User: The target is a cupin from an unclassified Helicobacter, possibly just one domain of it: MINWLNADFSKKVQFNKLVSSPASDEMQIVIPAGEEIKEHKSPSMIAIQVLKGEIELKVLCSMFTLKDGDMKVIDTGGVEHALKAKVDSVVRLSIYKK
The starting nanobody is: QVQLVESGGGLVQPGGRLRLSCAASGFTFSTTLMQWYRQSPGTERELVAAILSILGFIDYGDSVKGRFTISRDNAKTTVYLEMNSLKPEDTATYYCSARLNWRDYWGRGTQVTVSS

Backbone model:
Amino acid sequence: MINWLNADFSKKVQFNKLVSSPASDEMQIVIPAGEEIKEHKSPSMIAIQVLKGEIELKVLCSMFTLKDGDMKVIDTGGVEHALKAKVDSVVRLSIYKK
Amino acid sequence: QVQLVESGGGLVQPGGRLRLSCAASGFTFSTTLMQWYRQSPGTERELVAAILSILGFIDYGDSVKGRFTISRDNAKTTVYLEMNSLKPEDTATYYCSARLNWRDYWGRGTQVTVSS
Repeated sequence: MINWLNADFSKKVQFNKLVSSPASDEMQIVIPAGEEIKEHKSPSMIAIQVLKGEIELKVLCSMFTLKDGDMKVIDTGGVEHALKAKVDSVVRLSIYKK
Repeated sequence: QVQLVESGGGLVQPGGRLRLSCAASGFTFSTTLMQWYRQSPGTERELVAAILSILGFIDYGDSVKGRFTISRDNAKTTVYLEMNSLKPEDTATYYCSARLNWRDYWGRGTQVTVSS
């Protein structure tokens, strides 16, 4: 059994791969308030879901606010995106394989 | 099985350079956080650098910023640590690690000695 909310916010951003299967890798991202993840491009298809907290998600020139339970799917590869935590947040990142 | 094999350590003069390699297998490399740690006798292990290939994420310990560069070769599933402007205080055993399921998996380490 995996408790996706098992998180330590006293450290910097943490990345924990919790599930690996032929269909996807599922990663827990622990983002303390005010921390961010900058990136230049994404894998092919991903899903970003906030399990706890509040995340500002930038996808190209668009901004989204995701709260508990919100999920954004980025279904096109090579799309730049970034995350910033407004409060201590736990994110599930699904990285699809094909 | 997770396997991590470090290489490239050795003896070098102050101001010199070394390149460490970590060959990884047994897990999906691009979606796994890879790290370099180091430990000197009588000290705790210290984070040197981290890389997560899928997100292009790179981080460095304060004492090595600007001197060390972490990089990767996804085709060879290998992480590198390019060490420049080496100082005697960089002398340590350098460990490659992979972060899976809230656990760190460790290689056996490679010794780096910078003689003054």
Where do they meet?

Model: Mainly along the target's strands, around F15, N16 and K17. The nanobody's CDR2 covers F15, P43 and I95, CDR1 hydrogen-bonds to K17, and CDR3 reaches N16, L18 and Q28. Numbering runs sequentially along each chain, with no antibody scheme. All structures, and all verdicts on binding, are computed rather than measured.

User: Tighter or looser binding after changing the nanobody by T31V, L33V and L55A?

Model: Far looser, by prediction, with no dependable pose. Valine lacks the hydroxyl that T31 offers the target's K17 and D25, while L33 and L55, both against its F15, shrink. Any of these could matter.

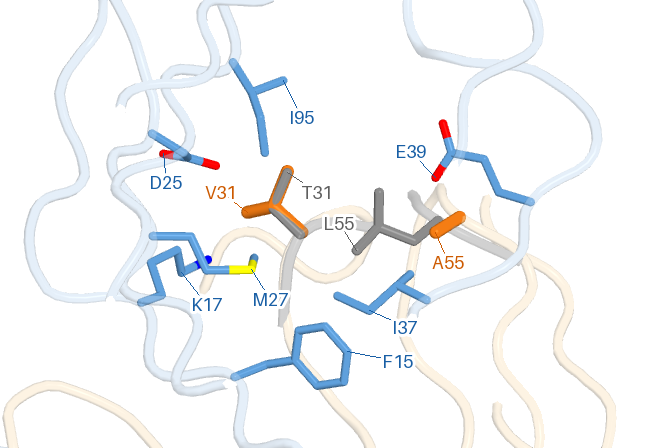
T31V and L55A on the earlier pose, with old side chains gray, new ones orange, and target residues including F15, K17 and D25 blue. Here and below, any dashes link polar atoms that lie close in one sampled model; the discussion ignores those that don't recur across predictions.

User: Is D59N better, worse, or the same as the running best?

Model: Better, in the prediction. In CDR2, D59 forms a salt bridge with the target's K12, whereas N59 only grazes K12, V13 and E35. The binder's L47 now meets K12 and its L33 meets Q14, though CDR1 loses hydrogen bonds to K17 and D25. Removing a negative charge near E35 may help. D59N is kept.

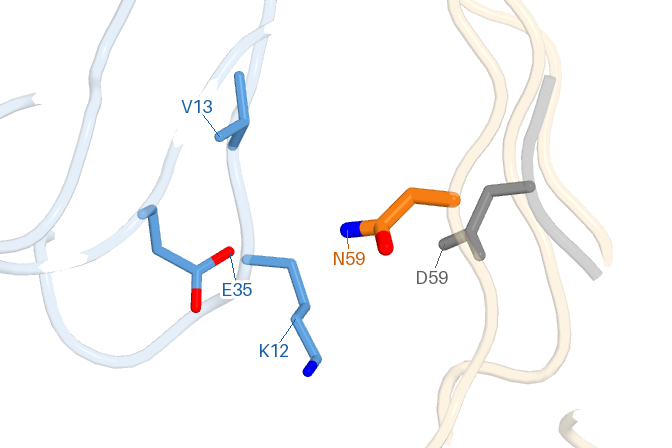
D59N beside target K12, V13 and E35.

User: What's L52M likely to do to binding?

Model: It is predicted to diminish it greatly, and the model finds no reliable pose. L52 in CDR2 rests against the target's F15 and M27. Methionine is hydrophobic too, but its longer, flexible chain may fit that space poorly.

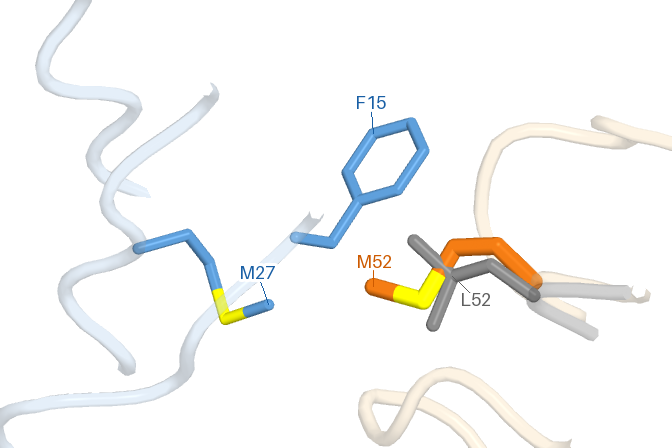
L52M beside target F15 and M27.

User: Tighter or looser after L33F?

Model: Predicted tighter. Both side chains at this CDR1 position contact the target's Q14 and F15, so the aromatic ring probably covers the same patch more fully. L33F joins D59N in the running best.

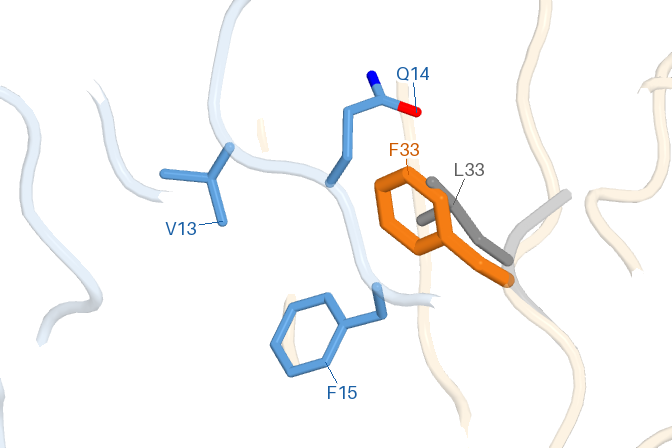
L33F beside target V13, Q14 and F15.

User: Is L55S better, worse, or the same?

Model: Much worse, by prediction, and the pose becomes uncertain. The binder's L55 now lies against the target's F15, H40 and S42. Small, polar serine presumably leaves that surface uncovered.

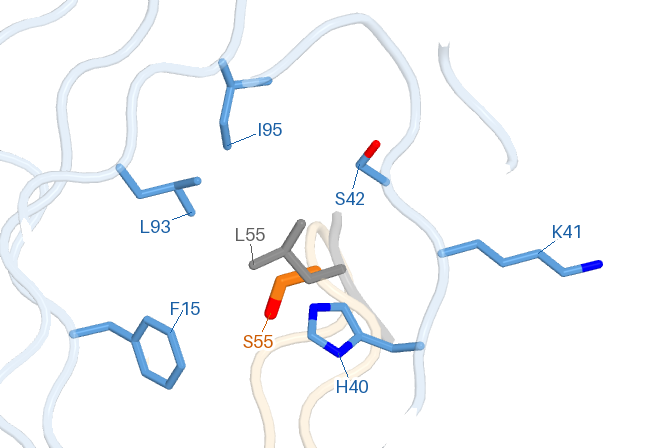
L55S beside target F15, H40 and S42.

User: What are T28I, F33D and F57N likely to do together?

Model: They are expected to weaken binding sharply, with no convincing complex. T28 only brushes the target's K17, but F33 and F57 both contact its F15, and F57 also covers V13 and I37. Making both rings polar is a plausible cause, though this step doesn't separate the changes.

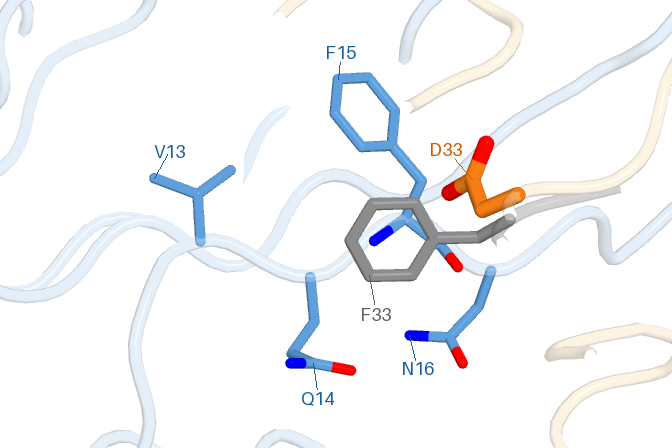
F33D on the earlier pose, beside target Q14, F15 and N16.

User: Tighter or looser after I54M?

Model: Looser, the model predicts. Methionine keeps this CDR2 position's contacts with the target's P43 and I95, while the binder's T31 loses touch with M27. The contacts explain little, though isoleucine's stiffer shape may suit the spot.

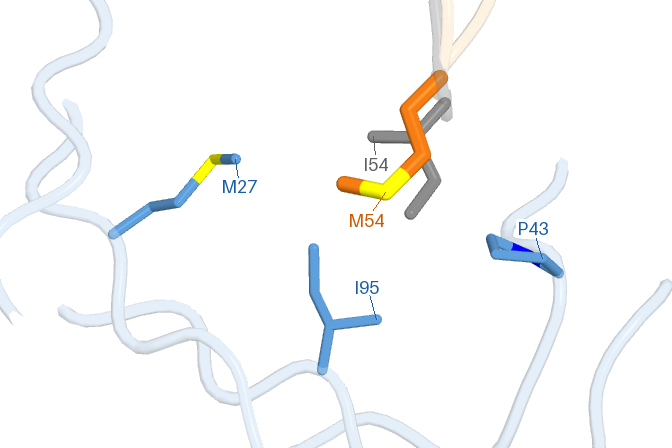
I54M beside target M27, P43 and I95.

User: How do L52F, I54Y and W102I compare with the running best?

Model: They are predicted to be far worse. F52 still meets the target's F15 and M27, and Y54 adds hydrogen bonds to S44. But W102 in CDR3 spans I2, N6, N16, L18 and Q28, hydrogen-bonding to N6 and Q28, whereas isoleucine reaches only L18. That loss may outweigh the gains, although it isn't tested alone.

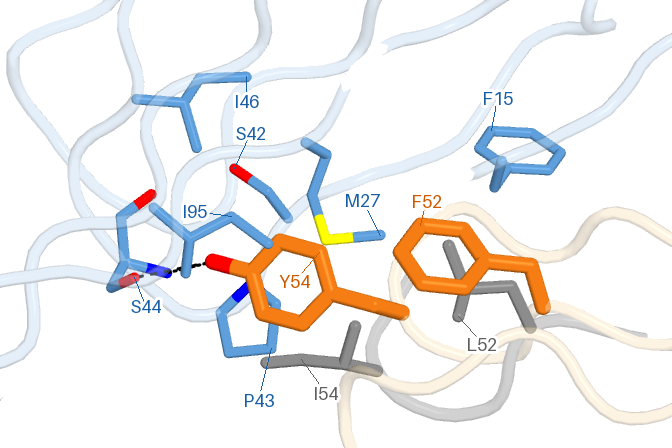
I54Y and L52F beside target F15, M27, P43 and S44.

User: What's the likely effect of F33Q, F57V and N59Y?

Model: Much weaker predicted binding, with no settled pose. Both binder rings against the target's F15 disappear, and a bulky tyrosine arrives near K12 and E35. Their separate effects are unclear.

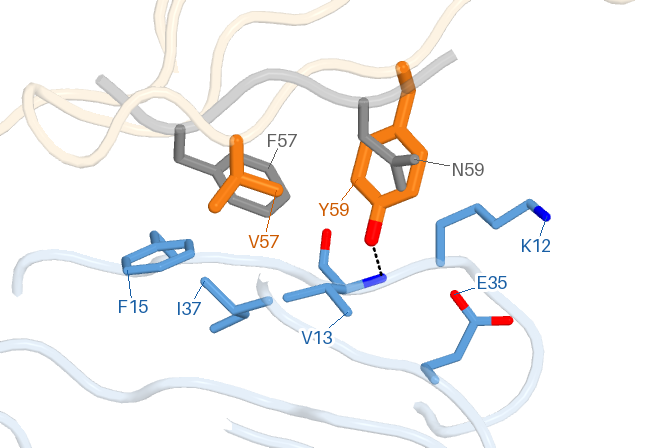
F57V and N59Y beside target K12, V13, F15 and I37.

User: Tighter or looser after F57E?

Model: Far looser in the prediction, which can't place the nanobody reliably. F57 covers the target's V13, F15 and I37, all hydrophobic. Glutamate would remove that cover and probably bring a charge onto a greasy surface.

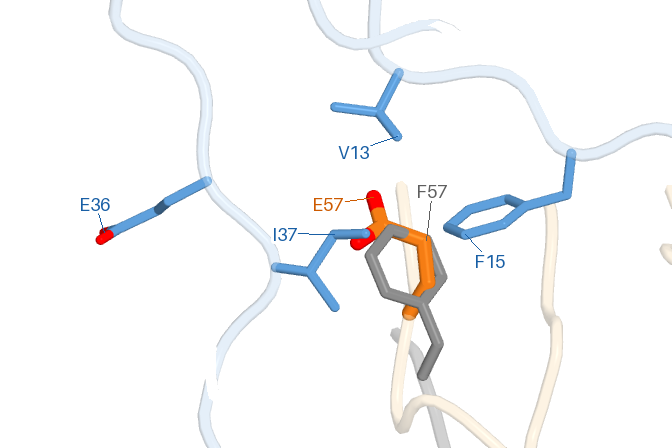
F57E beside target V13, F15 and I37.

User: Is the variant with L55G, F57L and N59Y better, worse, or the same?

Model: Much worse, as computed, with no trustworthy pose. Glycine removes the binder's L55 side chain from the target's F15 and H40, leucine replaces the F57 ring, and tyrosine adds bulk near K12. Given L55S, losing L55 could be enough, so this says little about leucine at 57.

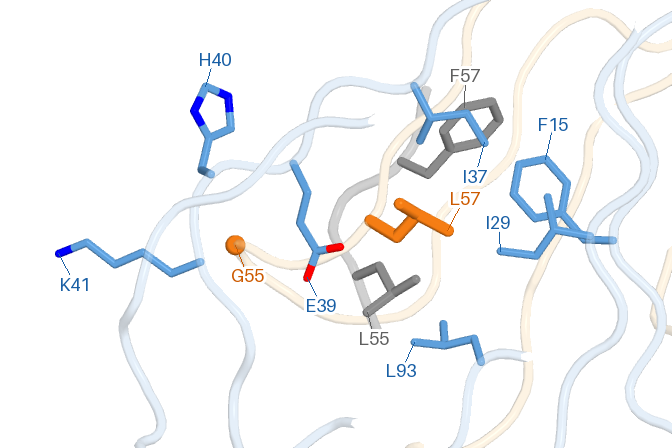
F57L and L55G beside target F15, I37 and H40.

User: What's T31K likely to do?

Model: It is expected to diminish binding greatly, and no clear pose emerges. The binder's T31 hydrogen-bonds to the target's K17 and nestles against K17 and M27. Lysine probably crowds this spot and repels K17.

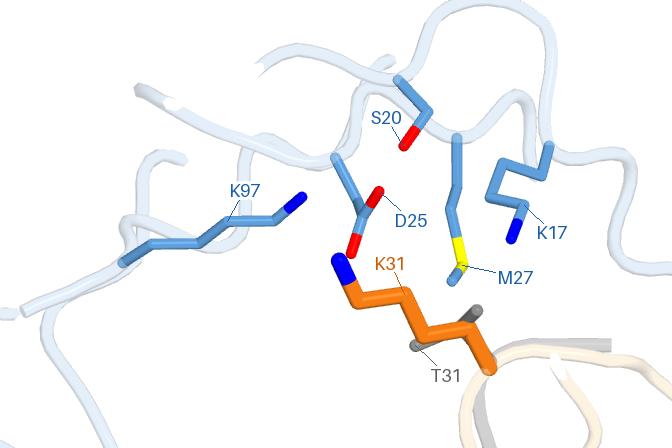
T31K on the earlier pose, beside target K17, D25 and M27.

User: Tighter or looser after F33W?

Model: Predicted looser. Tryptophan keeps the contacts with the target's Q14 and F15 and adds a hydrogen bond to Q14. However, the binder's L55 loses F15 and its T31 shifts from M27 to D25, suggesting that the larger ring displaces other contacts.

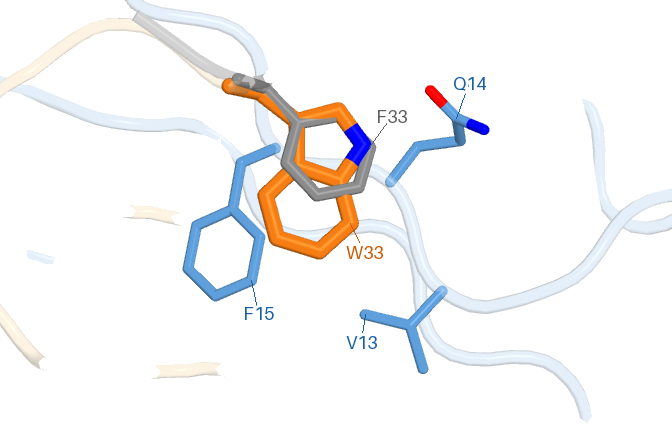
F33W beside target V13, Q14 and F15.

User: Are T28E, G56D and R103E together better, worse, or the same?

Model: Better, by prediction. Where T28 only skims the target's K17, E28 forms a salt bridge with it, despite lying near the negative D25. Positions 56 and 103 make no lasting target contact before or after. The binder's L55 also trades S42 for P43 and L93. The bridge may help, as may the more negative charge near a lysine-rich site, but no change is isolated. All three are kept.

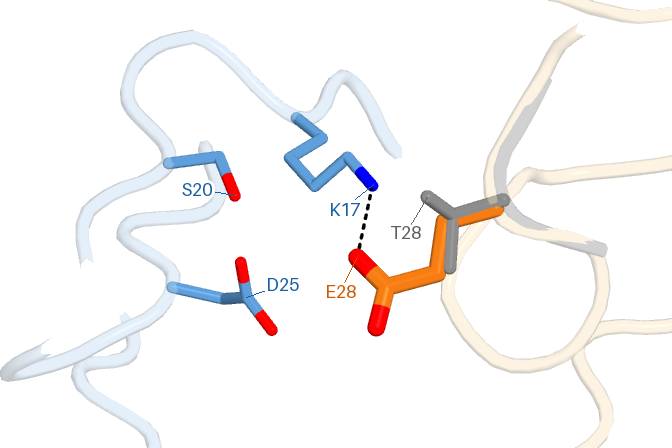
T28E beside target K17, S20 and D25.

User: What's R99Y likely to do to binding?

Model: It is predicted to reduce it sharply, leaving the pose in doubt. R99 in CDR3 hydrogen-bonds to the target's N16, though it sits near the positive K11. Tyrosine removes that repulsion, but may be unable to reproduce arginine's bond.

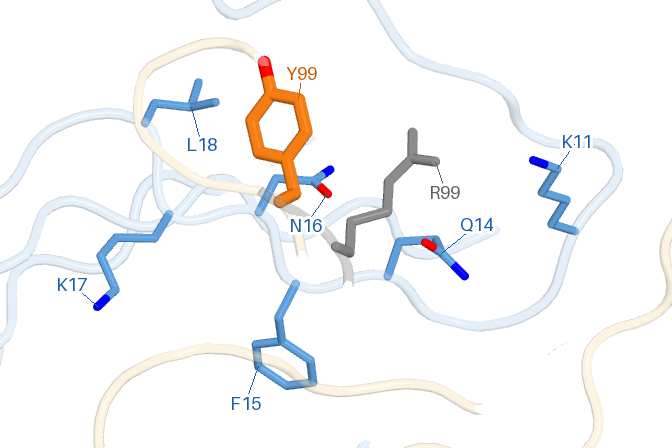
R99Y beside target K11, F15 and N16.

User: Tighter or looser after I54V, F57H and R99T?

Model: Far looser, the model predicts. V54 still meets the target's P43 and I95, but H57 keeps only F15, giving up V13 and I37, and T99 loses the hydrogen bond to N16. A new backbone bond from the binder's Y60 to K12 apparently can't compensate. The losses echo the single changes at 57 and 99.

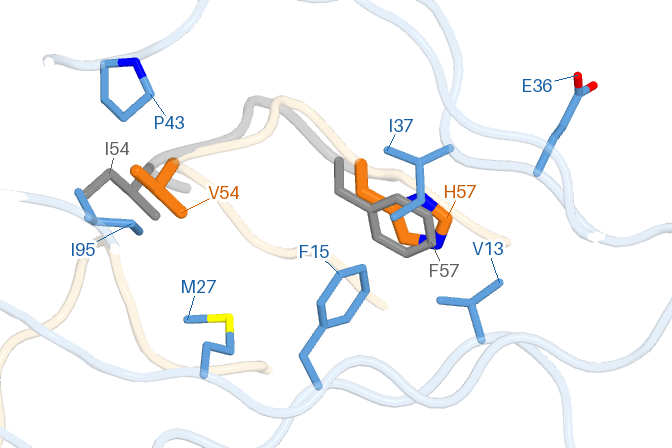
F57H and I54V beside target V13, F15, I37, P43 and I95.

User: Is the variant with F33L, Q35L and L52I better, worse, or the same?

Model: Predicted far worse, with no credible pose. F33L undoes the earlier gain against the target's Q14 and F15, Q35L alters a faint contact with Q14, and L52I reshapes a side chain against F15. Earlier designs hold a pose with L33, so the other changes probably contribute.

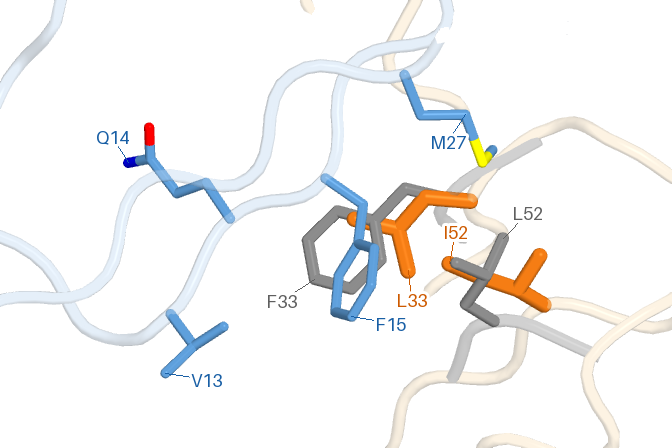
L52I and F33L beside target Q14, F15 and M27.

User: Which design comes out best overall?

Model: The one carrying T28E, L33F, G56D, D59N and R103E, predicted to bind far better than the start, with a confidently modelled interface: QVQLVESGGGLVQPGGRLRLSCAASGFEFSTTFMQWYRQSPGTERELVAAILSILDFINYGDSVKGRFTISRDNAKTTVYLEMNSLKPEDTATYYCSARLNWEDYWGRGTQVTVSS

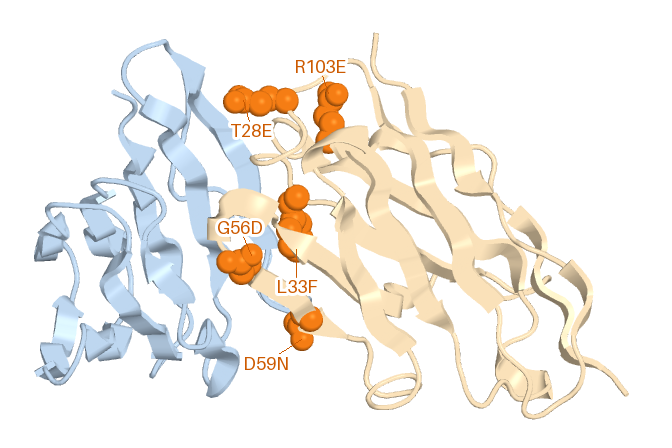
The final complex, with the target pale blue, the binder pale orange, and side chains that differ from the start as orange spheres.

User: So what does this target want from a binder?

Model: The predictions favor close hydrophobic cover of the target's F15 by the binder's F33, L52, L55 and F57, with I54 against P43 and I95. Shape counts: phenylalanine outdoes both leucine and tryptophan at 33, and methionine is a poor substitute at 52 or 54.

Around that core, they favor small, polar T31 at the target's K17, R99 bonded to N16, and neutral asparagine over aspartate at 59. W102 makes broad contact around L18 and Q28, though it is never changed alone. Acidic residues at 28, 56 and 103 are favored as a set.

Avoid small or polar replacements for the hydrophobic residues around F15, and lysine facing K17. Don't count on an extra hydrogen bond or salt bridge either, since here it can come with weaker predicted binding.